User: The target is a carrier domain-containing protein from Streptomyces sp. YIM 121038.

Target sequence: MQGSATNEKEASTVSAADVEQSALKWLRAELDDQEISGSDNFLDIGGHSLTFSKLNVFLGDSFGISLDMKTTYDGTLAAALLAAQPITTEPTSK

Starting nanobody, numbered sequentially along the chain: EVQLVESGGGVVQPGGSLRLSCVASRIPFSDVNFAWYRQTPGNQRDWLATILSSGKTLYADSVKGRFTVSRDNAKNTVYLQMNSLRPEDTALYYCRDLDEGYWGQGTLVTVSS

Computed backbone of the complex, before any changes:
Amino acid sequence: MQGSATNEKEASTVSAADVEQSALKWLRAELDDQEISGSDNFLDIGGHSLTFSKLNVFLGDSFGISLDMKTTYDGTLAAALLAAQPITTEPTSK
Amino acid sequence: EVQLVESGGGVVQPGGSLRLSCVASRIPFSDVNFAWYRQTPGNQRDWLATILSSGKTLYADSVKGRFTVSRDNAKNTVYLQMNSLRPEDTALYYCRDLDEGYWGQGTLVTVSS
């Protein structure tokens, strides 16, 4: 029996696992490869610079983050996604 | 075909509040992730908040603590509650279906100082 009051503040925040699942779903569709997992390397699955740019657009649009190219090319997809950084919204020029 | 209709924009004083709605039709709403964006003239659309089909949320630092995204699956509606509004929040606000990439037409929020 659940006794929660239903008026509790929602503290449920998007997790690293949620981000990874979304990115993997995107990559599987983009590269037409349902076997892609977080343990794979981006280049090994057939990723290239255009794939990286598109993935970053998707991640920016969905979660406000971007991947570091070196981390993504050198390690696993899971590690790269954990290392992703927020996109700044403030102007850089001026 | 998916249709997204934003509403609830208007003119409000600094410190005020508005609640935006985004009504979605012809989608499996309970399975779809949504996000809110805003755009000022001459600038790119800025991501503000995401709500997953699970109800989990994520916010841009610029709005965290002031804006709250929520969803009502029974009404096929996503909400953006905006509190403590500032003149820099003046923008055209859009919702987006993150699965199919469709945009709404936008609803204008003006915070007059």

All structures and binding effects here are predicted from computer models, not measured.

In the binder, A35 grazes target D61, K56 lies along target S12, T13 and V14 and salt-bridges D18, L58 touches target V14 and F63, and L98 meets target S62. Does A35R/K56M/L58F/L98F leave binding intact?

Expert: No, it severely impairs predicted binding, so the starting design remains the baseline. No reliable binding mode emerges. Methionine cannot keep the salt bridge, and the three larger side chains may crowd the interface.

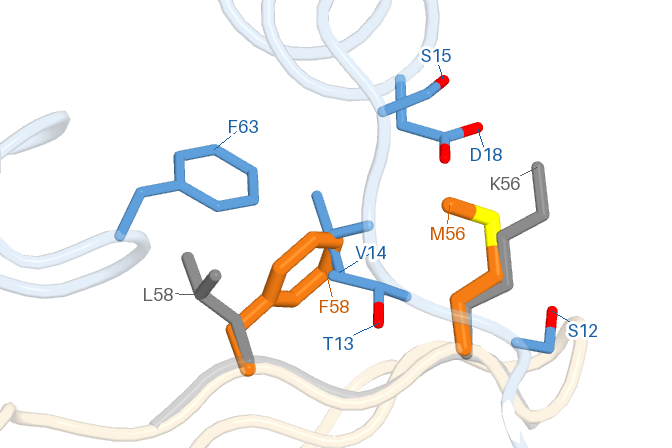
K56M and L58F overlaid on the baseline pose near target V14, D18 and F63, with old side chains gray, new ones orange and target residues blue. Throughout, dashed lines are the polar contacts of just the one model drawn; the description keeps to bonds found in a majority of the models.

User: I'm planning to introduce S54D/L58I in CDR2. Binder S54 has no stable contact, while L58 rests on target V14 and F63. What happens to binding?

Expert: Predicted binding increases, and this mutant becomes the baseline. I58 keeps target V14 but loses F63, and D54 sits near the like-charged target D18. Those contacts don't explain the gain. Beta-branched isoleucine may favor an extended backbone here, but neither substitution is tested alone.

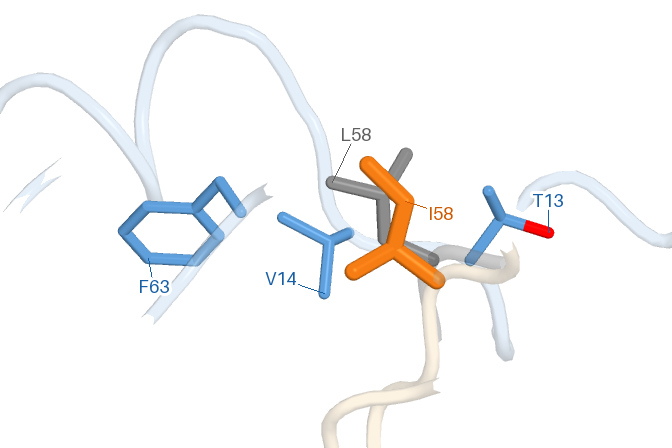
L58I beside target T13, V14 and F63.

User: Does N33Y/L52Y/T57Y/R96N weaken or strengthen the grip? Binder N33 has no regular partner, L52 touches target V14 and D18, T57 makes backbone hydrogen bonds with target S12 and V14, and R96 salt-bridges target D61.

Expert: It greatly weakens the predicted grip, leaving no trustworthy pose. Asparagine removes the charge that complements target D61, and the tyrosines may be too bulky.

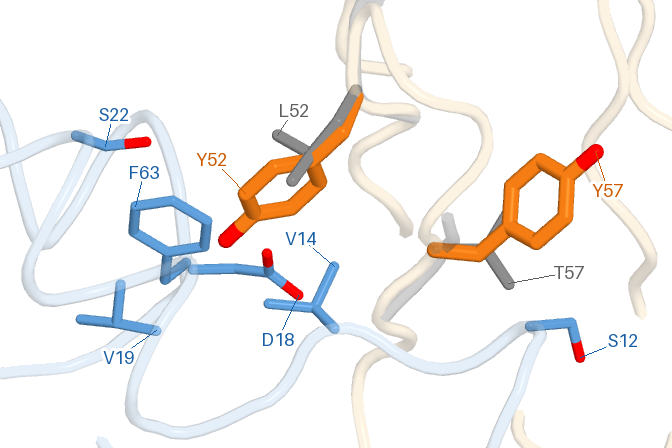
T57Y and L52Y overlaid on the baseline pose near target S12, V14, D18 and F63.

User: Is G55N/D99F an upgrade? Binder G55 just brushes target S12, and D99 in CDR3 has no lasting contact.

Expert: No, a large predicted downgrade. N55 still only brushes target S12, and F99 finds no partner. Binder Y37 gains a hydrogen bond to target D61, I58 reaches target F63 and L98 reaches target D61, while L52 loses target D18. An unburied phenylalanine may be costly, though the contacts don't account for so large a drop.

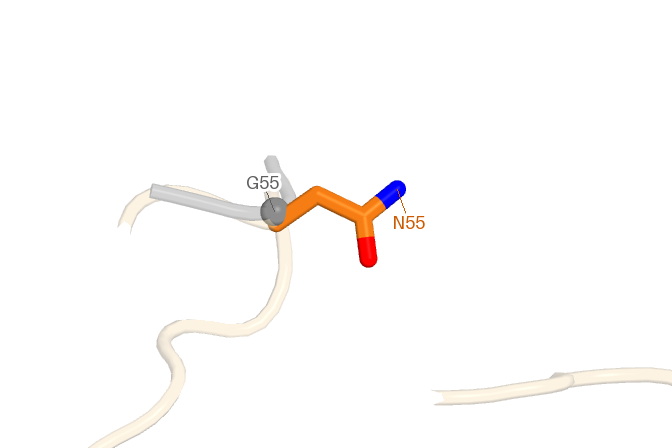
G55N, with no target residue close enough to draw.

User: Quick question: does D54P/D99F make it bind better? Binder D54 sits near target D18, and D99 is unengaged.

Expert: No, it is predicted to bind far worse, and its placement is uncertain. Proline should remove the repulsion with target D18, but any such relief appears insufficient in this pair.

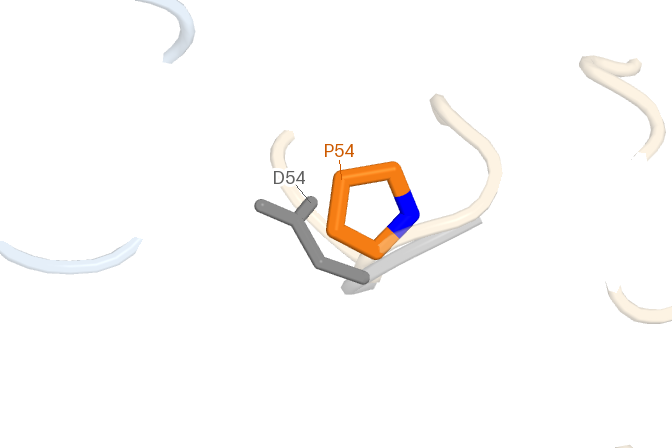
D54P, with no target residue in drawing range.

User: Does D54P/G55N/D99F/G101Q leave binding intact? Binder D54 neighbors target D18, G55 skims target S12, and neither D99 nor G101 holds a contact.

Expert: Yes, and it greatly improves predicted binding, making this the baseline. The pose shifts, and F99 settles against target S22, K25, W26 and F58, a helical patch whose aromatic rings and lysine methylenes suit a phenyl ring. N55 touches target A11 and forms a backbone hydrogen bond with target S12. Binder W47 gains a hydrogen bond to the target S62 backbone, while K56 leaves target S12 and T13.

P54 and Q101 make no stable contact. Since G55N/D99F and D54P/D99F both fare badly, the benefit seems to depend on the combination. G101Q, absent from both, may shape CDR3 so that F99 reaches the patch, but it is not isolated.

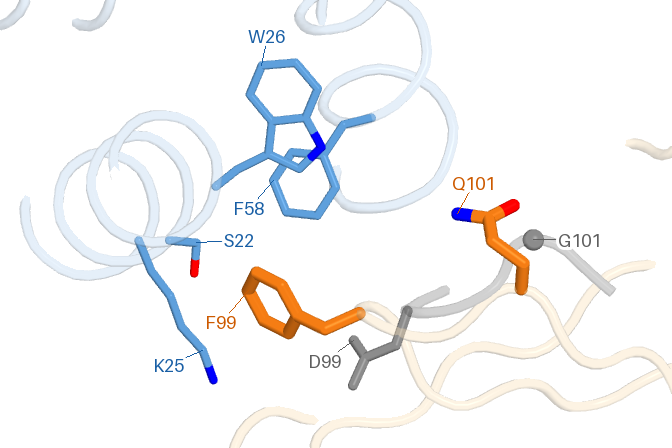
D99F and G101Q with target S22, K25, W26 and F58.

User: I'm planning L52M/N55Y/K56N/Y59E. Binder L52 touches target V14, D18 and F63, N55 engages target A11 and S12, K56 meets target V14 and salt-bridges D18, and Y59 has no steady partner. What happens?

Expert: Predicted binding decreases sharply, with no dependable pose. Losing the lysine while adding a glutamate may make CDR2 a poorer match for the acidic target D18.

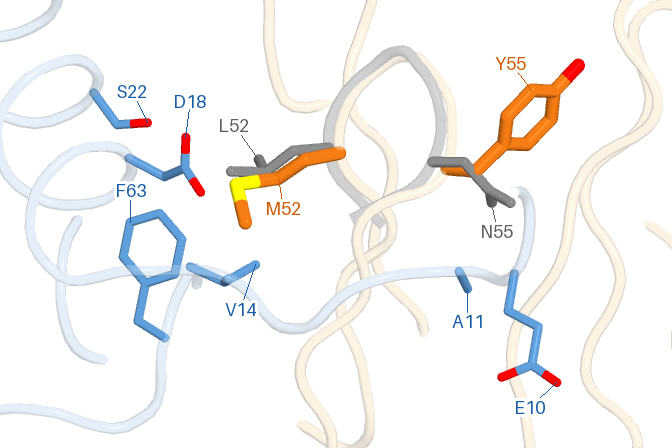
N55Y and L52M overlaid on the baseline pose near target A11, V14, D18 and F63.

User: Binder S30 and N33, in CDR1, make no consistent target contact. Does S30D/N33S weaken or strengthen the grip?

Expert: It weakens the modelled grip drastically, and the binder cannot be placed reliably. Direct contacts offer no explanation, though an effect on loop shape is possible.

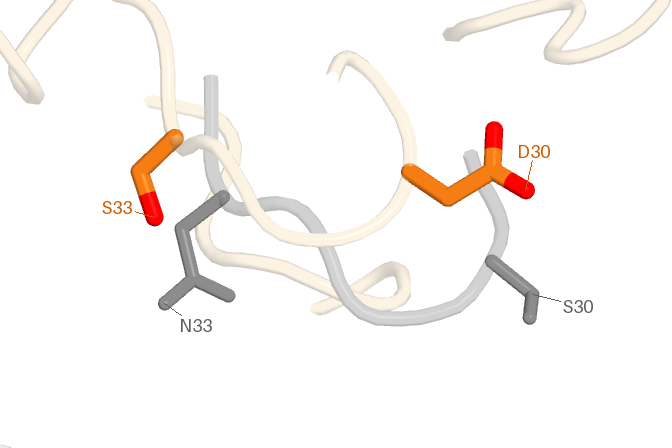
N33S and S30D, with no target residue near enough to show.

User: Is N55S/I58L/L98I/F99R an upgrade? Binder N55 meets target A11 and S12, I58 touches target V14, L98 touches target S62, and F99 covers target S22, K25, W26 and F58.

Expert: No, a steep predicted downgrade without a clear binding mode. Arginine would replace the ring with a positive charge beside target K25, a plausible cost, although the other substitutions may contribute.

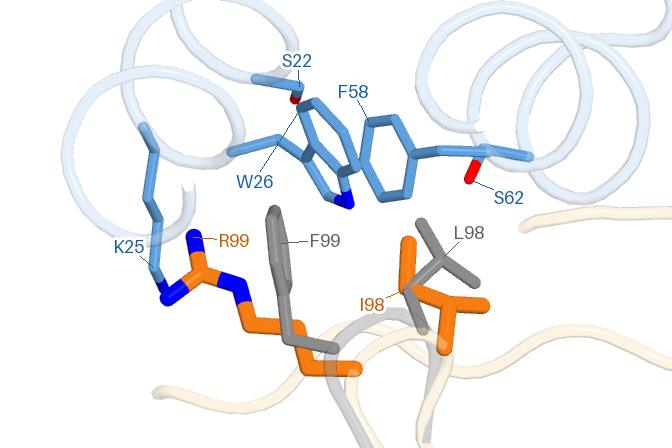
F99R and L98I overlaid on the baseline pose near target K25, W26, F58 and S62.

User: Does P28I/E100D make it bind better? Neither binder P28 in CDR1 nor E100 in CDR3 stays in contact with the target.

Expert: No, predicted binding stays about the same, and the baseline is kept. I28 and D100 are equally unengaged, which probably explains the tolerance.

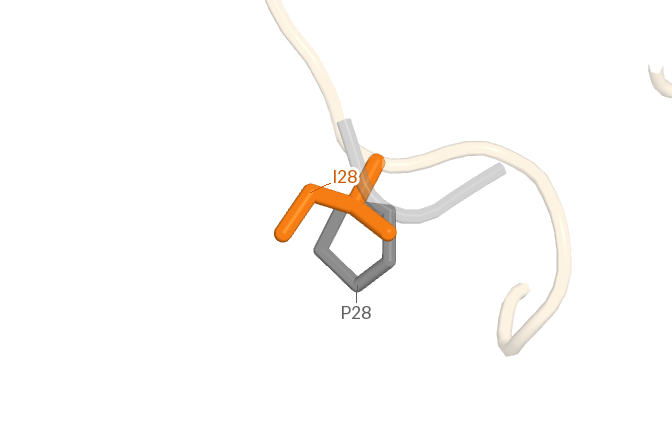
P28I, with no target residue close enough to appear.

User: Does N55G/I58L/E100D/Q101G leave binding intact? Binder N55 contacts target A11 and S12, I58 rests on target V14, and E100 and Q101 lack stable partners.

Expert: No, it badly impairs predicted binding, and no convincing pose forms even though F99 is retained. The two glycines may loosen CDR2 and CDR3, which fits the idea that the phenylalanine needs support from surrounding residues.

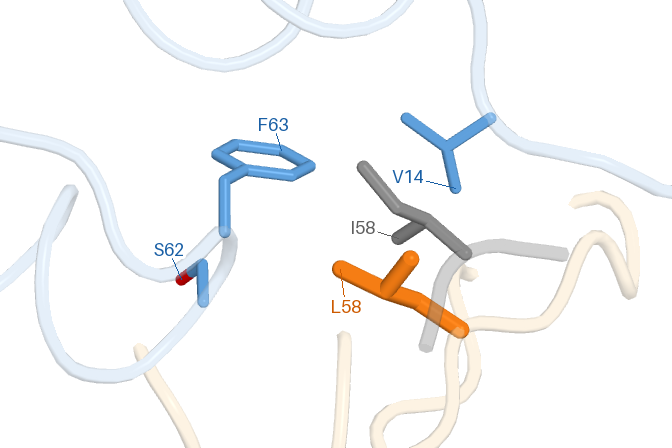
I58L beside target V14, S62 and F63.

User: I'm planning L52F/T57V. Binder L52 sits against target V14, D18 and F63, and T57 pairs its backbone with target S12 and V14. What happens to binding?

Expert: Predicted binding falls steeply, and the pose is unresolved. Valine could in principle keep the backbone bonds, so the cause may be phenylalanine's bulk or the loss of threonine's hydroxyl.

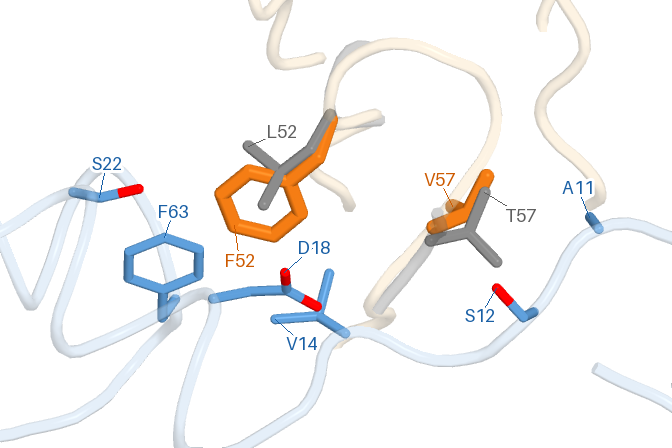
L52F and T57V overlaid on the baseline pose near target S12, V14, D18 and F63.

User: Does P54S/N55G/K56S/F99D weaken or strengthen the grip? Binder P54 has no firm contact, N55 meets target A11 and S12, K56 engages target V14 and D18, and F99 occupies the patch around target W26.

Expert: It weakens the predicted grip. The pose shifts, with S54 and D99 unengaged, G55 only grazing target S12, and S56 keeping target V14 without the salt bridge. Those losses probably explain the decline. Still, it is milder than in other mutants that replace K56 or F99, so losing those residues may not fully explain the larger drops.

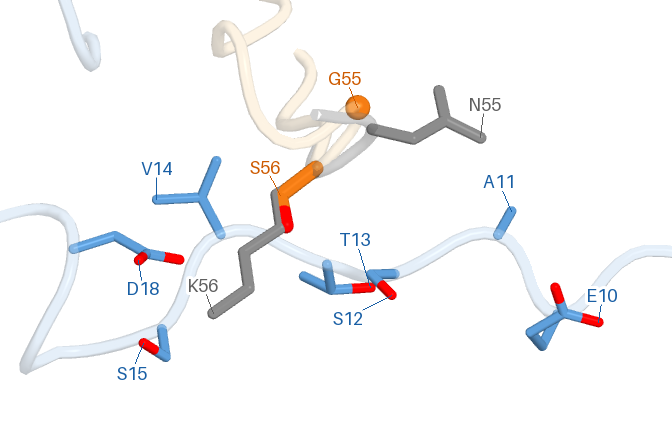
K56S and N55G with target A11, S12, V14 and D18.

User: Is N55D/L98E an upgrade? Binder N55 lies against target A11 and S12, and L98 against target S62.

Expert: No, a major predicted downgrade, with no settled pose. The site already includes the acidic target residues E10, D18 and D61, so added carboxylates may be repelled.

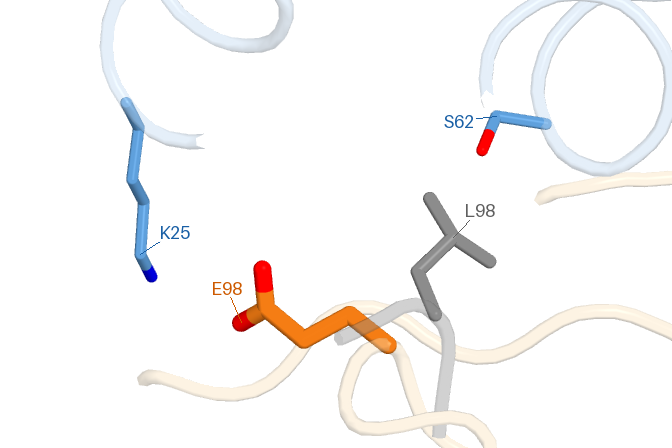
L98E overlaid on the baseline pose near target K25 and S62.

User: Does V32H/F99P make it bind better? Binder V32 in CDR1 has no lasting contact, while F99 nestles against target S22, K25, W26 and F58.

Expert: No, it is expected to bind much worse, and no credible pose results. Proline removes the aromatic ring and may bend CDR3. Histidine's share cannot be separated out.

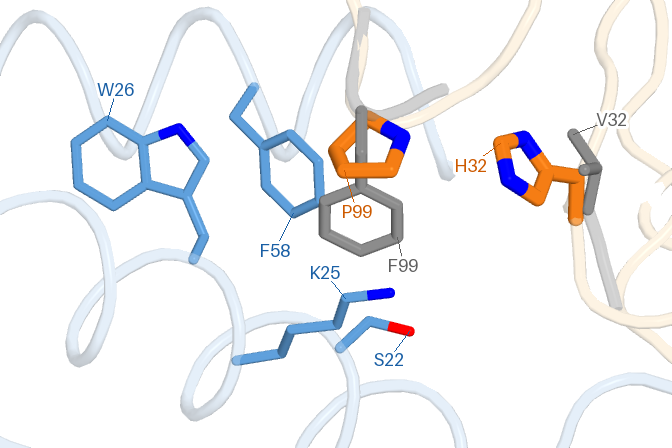
F99P and V32H overlaid on the baseline pose with target S22, K25, W26 and F58.

User: Does L52F/K56T/L98P/F99L leave binding intact? Binder L52 and K56 both touch target V14 and D18, L52 also reaches target F63, L98 meets target S62, and F99 covers the target W26 patch.

Expert: No, computed binding suffers heavily, and the new contacts are uncertain. Threonine cannot form the salt bridge and leucine offers less surface than phenylalanine, so CDR2 and CDR3 may be weakened together. Both mutants carrying L52F fare poorly, though neither isolates it.

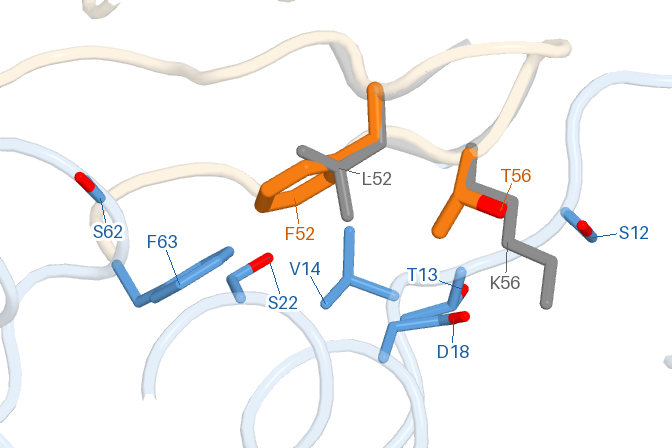
L52F and K56T overlaid on the baseline pose near target V14, D18 and F63.

User: I'm planning N55V/T57Q/L98M/F99A. Binder N55 and T57 run along target A11, S12 and V14, L98 touches target S62, and F99 rests on the target W26 patch. What happens?

Expert: Predicted binding decreases greatly, with no well-defined pose. Alanine is probably too small to cover the patch, and the CDR2 substitutions may disturb the backbone pairing.

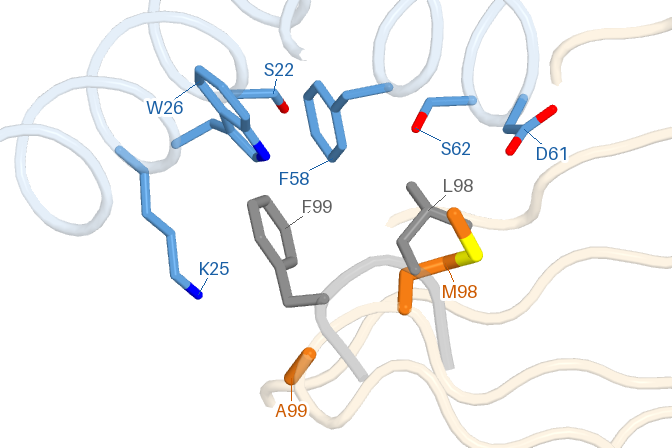
F99A and L98M overlaid on the baseline pose near target K25, W26, F58 and S62.

User: Which design is best overall?

Expert: The baseline carrying S54P/G55N/L58I/D99F/G101Q relative to the start. It is predicted to bind far better than the starting design, with a confidently modelled interface.

Final sequence: EVQLVESGGGVVQPGGSLRLSCVASRIPFSDVNFAWYRQTPGNQRDWLATILSPNKTIYADSVKGRFTVSRDNAKNTVYLQMNSLRPEDTALYYCRDLFEQYWGQGTLVTVSS

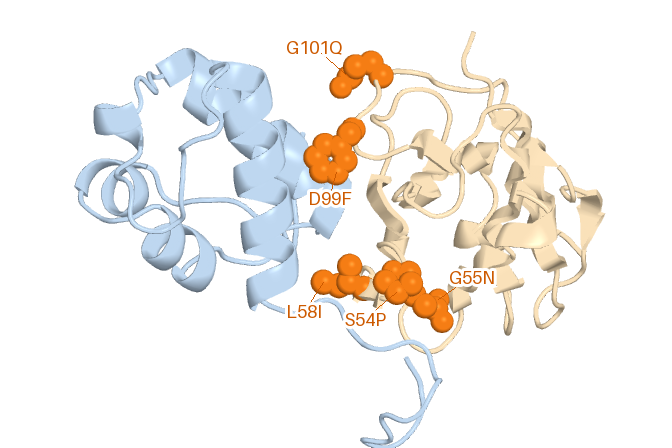
The whole final complex, with the target pale blue, the binder pale orange and side chains that differ from the start as orange spheres.

User: What does this target want from a binder?

Expert: The predictions favor three contact regions. In CDR2, binder N55 and T57 pair their backbones with the target loop at S12 and V14. Medium-sized aliphatic side chains at binder positions 52 and 58 cover target V14, and a positive charge at 56 complements target D18.

Around target D61 to G64, the binder's framework contributes the aromatic Y37 and W47 and the small polar T50, all hydrogen-bonding to the target backbone. Binder R96 supplies a positive charge for target D61, and L98 a nonpolar surface against target S62.

The patch of target S22, K25, W26 and F58 favors phenylalanine at binder position 99, which is seen to reach it only alongside P54, N55 and Q101.

The predictions argue against bulky aromatics at binder position 52, acids at 55 and 98, removing the charges at 56 and 96, and replacing F99, although each warning rests on combined substitutions. They also call for care away from direct contacts: P28I/E100D is tolerated, but S30D/N33S is not.